The surface this antibody Fv covered on its target, a DUF6894 domain-containing protein from an unclassified Mesorhizobium, took in one face of a helix, the neighbouring strands and a partly acidic loop. All structures and outcomes here were computed, not measured.

Target: MPRYFFDINANGRHTADEIGVNLNSPDDVRHAVSWTLTAIAMEAKQPGPRSYIASVRDEFGDVVYTATLTFTDTFDEARRLP

Starting Fv: VH: QVQLQESGPGLVKPSETLSLTCTVSGFSVSDYDNHWVRQAPGKGLEWLGVIYSDGSTDYNTPFTSRLTISVDTSKNQFSLKLSSVTAADTAVYYCARELHLALDHWGQGTLVTVSS VL: EIVLTQSPDFQSVTPKEKVTITCRASQSVGGYLHWYQQKPDQSPKLLIKHIILQVSGIPSRFSGSGSGTDFTLTINSLEAEDAATYYCQQNFDGPSTFGQGTKLEIK

H: and L: mark the binder's heavy and light chains, and unprefixed residues are the target's. Numbering is sequential along each chain, not Kabat or IMGT.

The first candidate, L:Y32N, replaced a CDR-L1 tyrosine that lay against A39 and M42 on the helix and hydrogen-bonded to the A39 backbone. Predicted binding favored the variant, which became the parent sequence. The asparagine hydrogen-bonded to E43, so a small polar group may have suited this spot better.

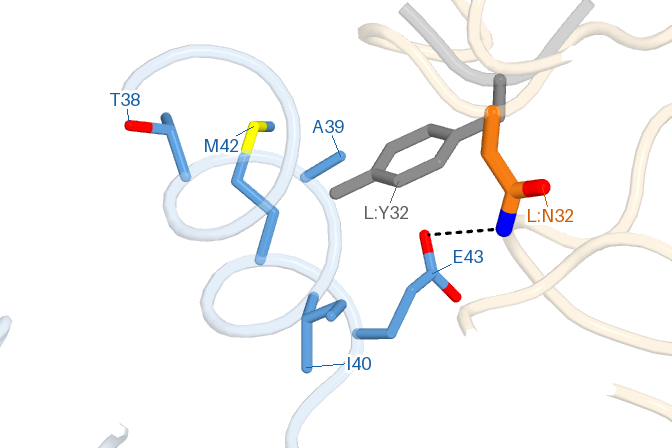
L:Y32N near A39, M42 and E43, with the old side chain gray, the new one orange and target residues blue. These views use one predicted model apiece and draw its polar contacts as dashes; the description keeps to bonds found in a majority of the models.

H:D104L removed a CDR-H3 aspartate close to the like-charged E18. Swapping it in gave a weaker predicted binder. Leucine reached I19 while L:V55 lost that contact, a displacement that perhaps outweighed any relief from repulsion.

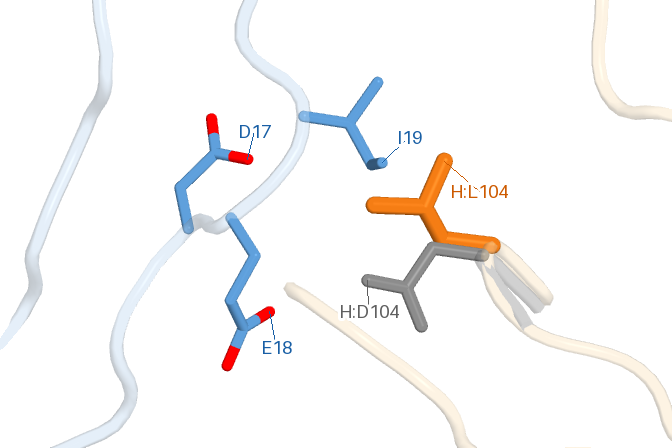
H:D104L beside D17, E18 and I19.

L:K49F/L:S56T changed a framework lysine salt-bridged to D17 and a CDR-L2 serine touching R3, G20 and V21. Modelled affinity declined. Phenylalanine traded the salt bridge for contact with V21, threonine kept a backbone bond to G20, and H:H100 lost T15 and I40. Either mutation could have been responsible.

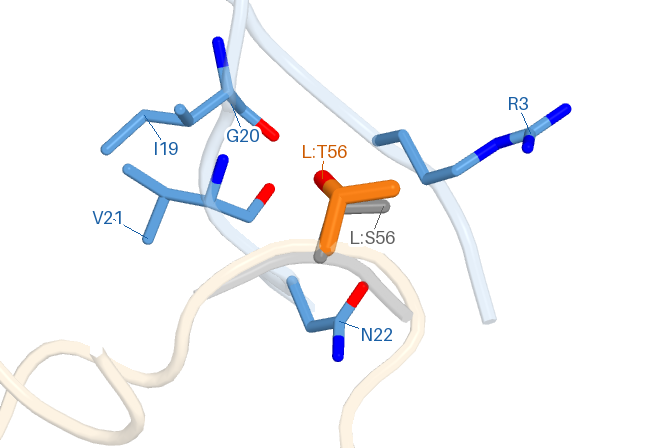
L:S56T near R3, I19 and G20.

H:H100L replaced the CDR-H3 histidine that nestled against F6, I8 and I40 and hydrogen-bonded to T15. The model put affinity far lower than before. Leucine touched I8, T36 and I40 but lost F6 and the hydrogen bond, suggesting that this largely hydrophobic site also needed a polar partner.

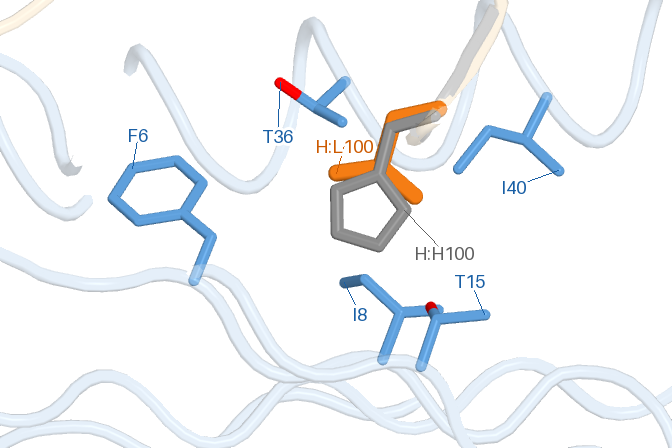
H:H100L among F6, I8, T15 and I40.

H:H100Q put glutamine in place of that same histidine. Against the parent sequence, predicted binding was a tie, and histidine stayed. Glutamine kept I8 and I40 and hydrogen-bonded to the F6 backbone, apparently an adequate substitute for the T15 bond.

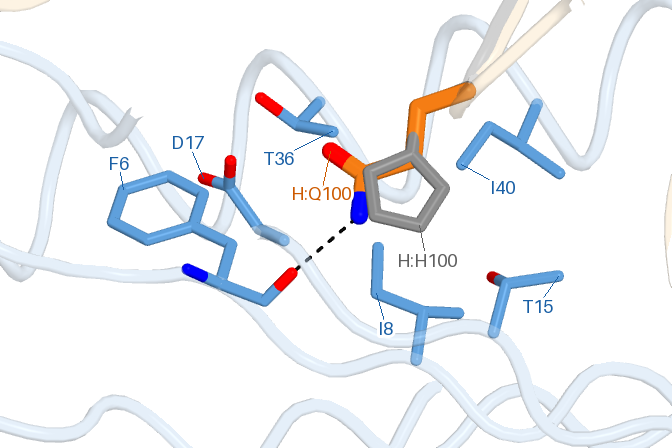
H:H100Q among F6, I8, T15 and I40.

H:R97L/L:S56D altered the CDR-H3 arginine paired with E18 and the serine against G20. The result was a far weaker predicted binder, with no reliable pose to inspect. Removing a salt bridge and adding negative charge near an acidic loop were both plausible causes.

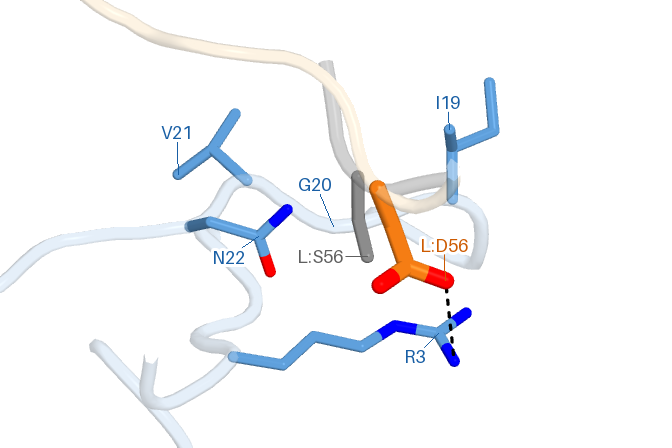
L:S56D with R3, G20 and V21.

H:L99F/L:S56G changed a CDR-H3 leucine resting on T15 and D17, along with the same serine. Computed affinity held steady, and neither mutation was kept. Phenylalanine added A16, while glycine gave up the serine's packing but retained the G20 backbone bond. The two may have been neutral or may have cancelled out.

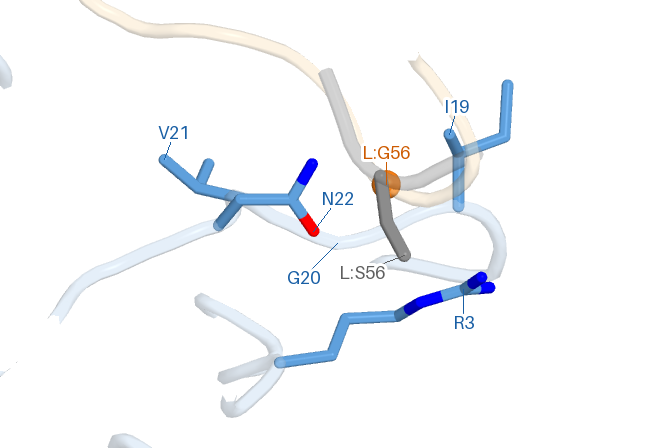
L:S56G near R3, G20 and V21.

H:R97Y/H:H100F put aromatics in place of the E18-paired arginine and the T15-bonded histidine. The model suggested much lower affinity. It could not place the binder with confidence, so contacts offered no explanation.

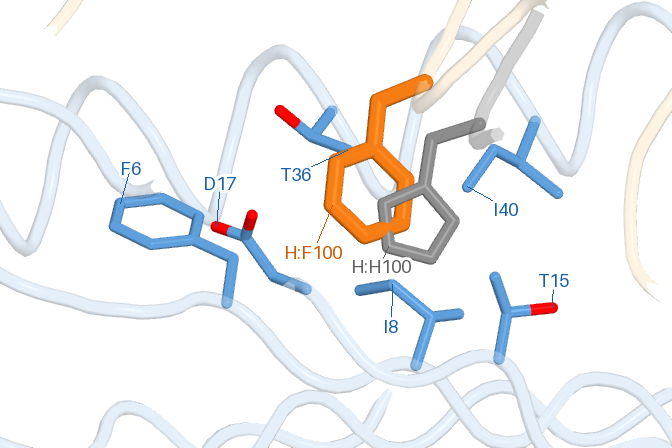
H:H100F from the double mutant, with F6, I8 and T15.

H:H100F then replaced the T15-bonded histidine alone. In predicted binding, the parent sequence had a large advantage. Phenylalanine contacted F6, D7, I8 and T15 but lost I40 and, like leucine, offered no side-chain hydrogen bond. That ability was probably what set histidine and glutamine apart.

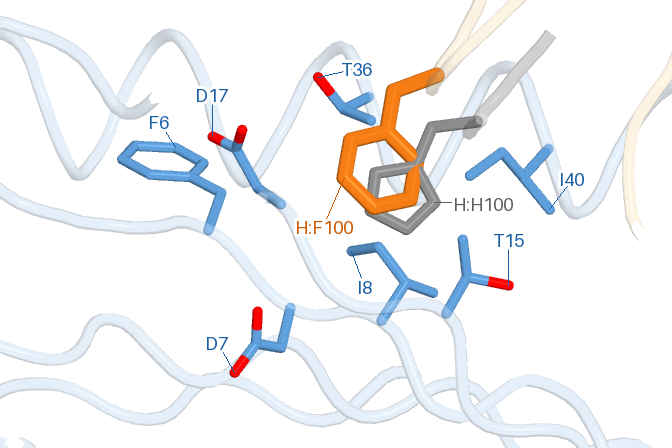
H:H100F among F6, D7, I8 and T15.

L:V55L lengthened a CDR-L2 valine that leaned on I19. The swap made a stronger predicted binder and was carried forward. Leucine kept I19, and its backbone hydrogen-bonded to N22. That bond had also appeared in tied candidates, so a better hydrophobic fit may have mattered more.

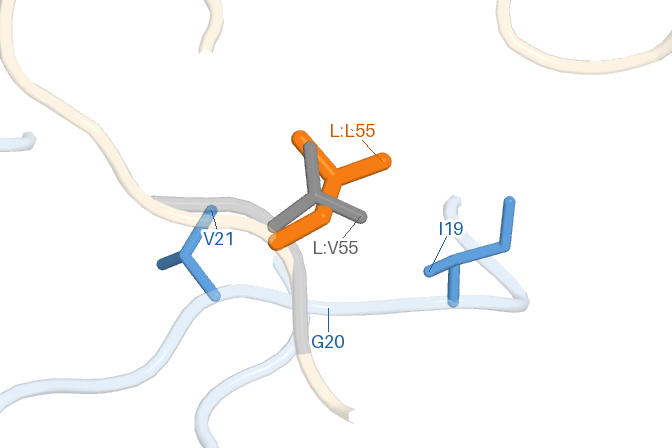
L:V55L beside I19, G20 and V21.

L:F92K replaced a CDR-L3 phenylalanine lying against M42 and E43. Expected affinity was about unchanged, so the parent sequence stood. Lysine formed a salt bridge with E43 but let go of M42, plausibly an even trade.

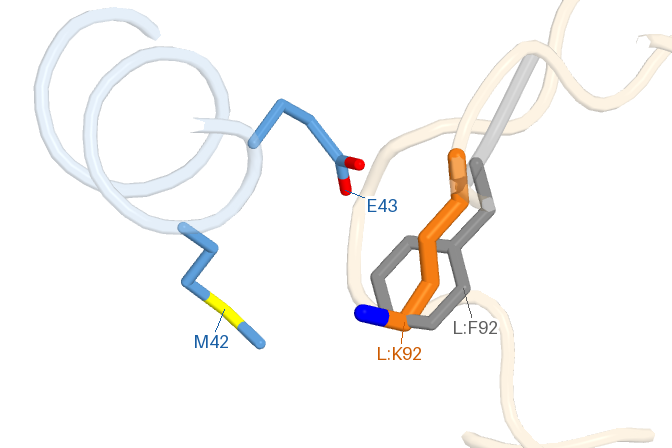
L:F92K beside M42 and E43.

L:S56E changed the serine that now touched R3, I19 and G20. Affinity came out far lower in the model. Glutamate gained a salt bridge to R3, but packing against G20 disappeared, as did the bond from L:N32 to E43. A long acidic side chain probably fitted this loop poorly.

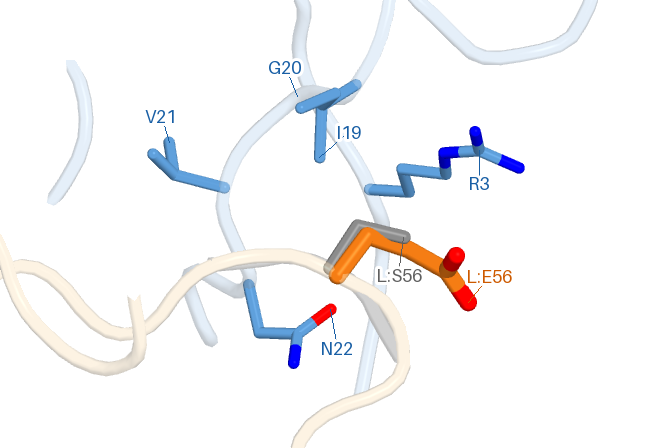
L:S56E near R3, I19 and G20.

L:D93P replaced a CDR-L3 aspartate that only grazed E43. The predicted advantage went to the parent sequence. Proline made no lasting target contact, and H:E98 now sat near the like-charged E43. Proline's rigid backbone may have disturbed the loop.

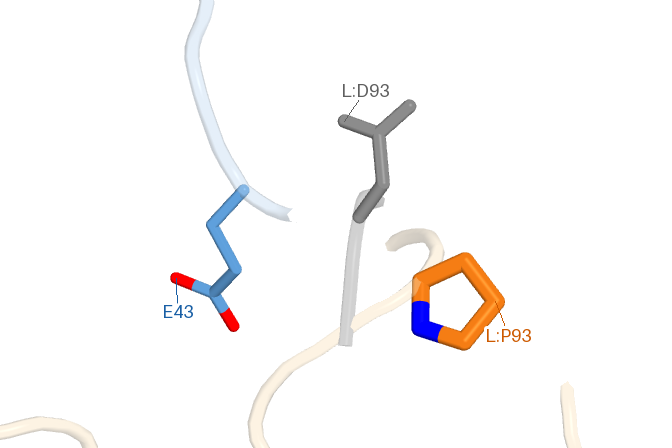
L:D93P near E43.

L:L55N/L:N91L changed the leucine on I19 and a CDR-L3 asparagine in marginal contact with E43. Together they left a much weaker predicted binder. L:N55 kept the N22 backbone bond but lost I19, L:L91 remained marginal, and L:N32 lost its E43 bond. This fitted a need for hydrophobic contact with I19, though neither mutation was isolated.

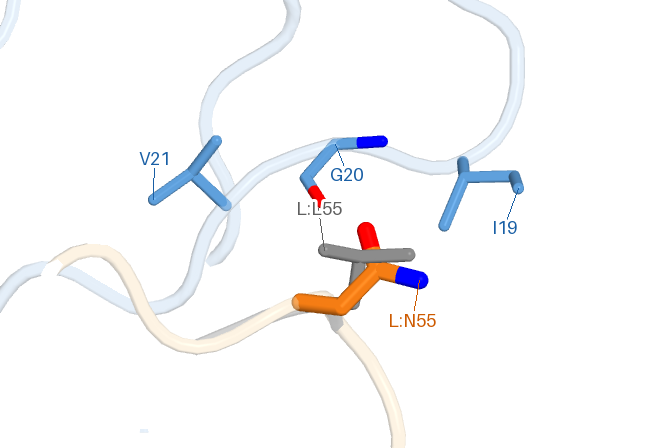
L:L55N beside I19, G20 and V21.

H:D31E/L:K49L altered a CDR-H1 aspartate whose backbone bonded to R13, and the framework lysine, by now only brushing D17 and V21. Computed affinity fell sharply. Both new residues made only faint contact, that R13 bond vanished, and H:H100 lost T15 and I40. The earlier L:K49F pair had disturbed H:H100 similarly, hinting that the lysine helped position CDR-H3.

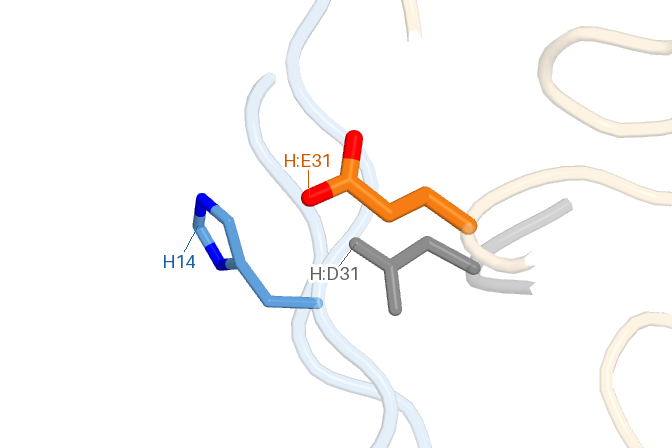
H:D31E near target H14.

L:G31L/L:F92K changed a CDR-L1 glycine that scarcely reached W35 and the phenylalanine on M42 and E43. The model suggested higher affinity than before, and both were kept. Leucine spread across W35, T38, A39 and M42, while lysine paired with E43. Since L:F92K alone had tied, leucine probably supplied the gain, perhaps partly by covering the vacated M42.

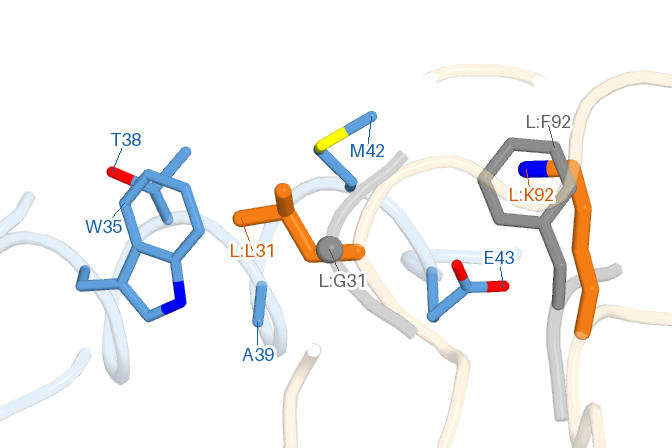
L:G31L/L:F92K along W35, T38, A39, M42 and E43.

The best design in the series carried L:G31L/L:Y32N/L:V55L/L:F92K. It ranked far above the start in predicted binding, with a confidently modelled interface.

Final Fv: VH: QVQLQESGPGLVKPSETLSLTCTVSGFSVSDYDNHWVRQAPGKGLEWLGVIYSDGSTDYNTPFTSRLTISVDTSKNQFSLKLSSVTAADTAVYYCARELHLALDHWGQGTLVTVSS VL: EIVLTQSPDFQSVTPKEKVTITCRASQSVGLNLHWYQQKPDQSPKLLIKHIILQLSGIPSRFSGSGSGTDFTLTINSLEAEDAATYYCQQNKDGPSTFGQGTKLEIK

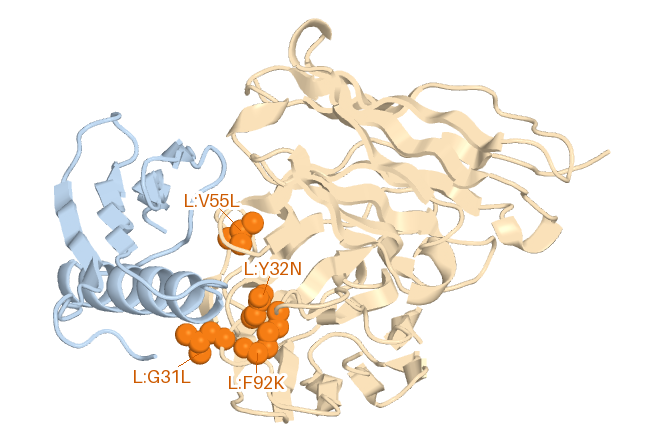
The whole final complex, with the target pale blue, the binder pale orange and side chains differing from the start as orange spheres.

Along the helix, the predictions favored a hydrophobic side chain at L:31 and a small polar one at L:32, with lysine at L:92 an acceptable partner for E43. Between helix and strands, H:100 needed to both pack and hydrogen-bond, as histidine and glutamine did. Along the loop, they favored leucine at L:55 against I19 and a small residue such as serine at L:56, with CDR-L2 backbone bonds to G20 and N22. H:R97 and L:K49, near E18 and D17, looked worth keeping, although each was changed only in double mutants.

The model disfavored leucine or phenylalanine at H:100, acidic residues at L:56, leucine at H:104 and proline at L:93. A new salt bridge was not enough to improve predicted binding when it came at the cost of existing packing.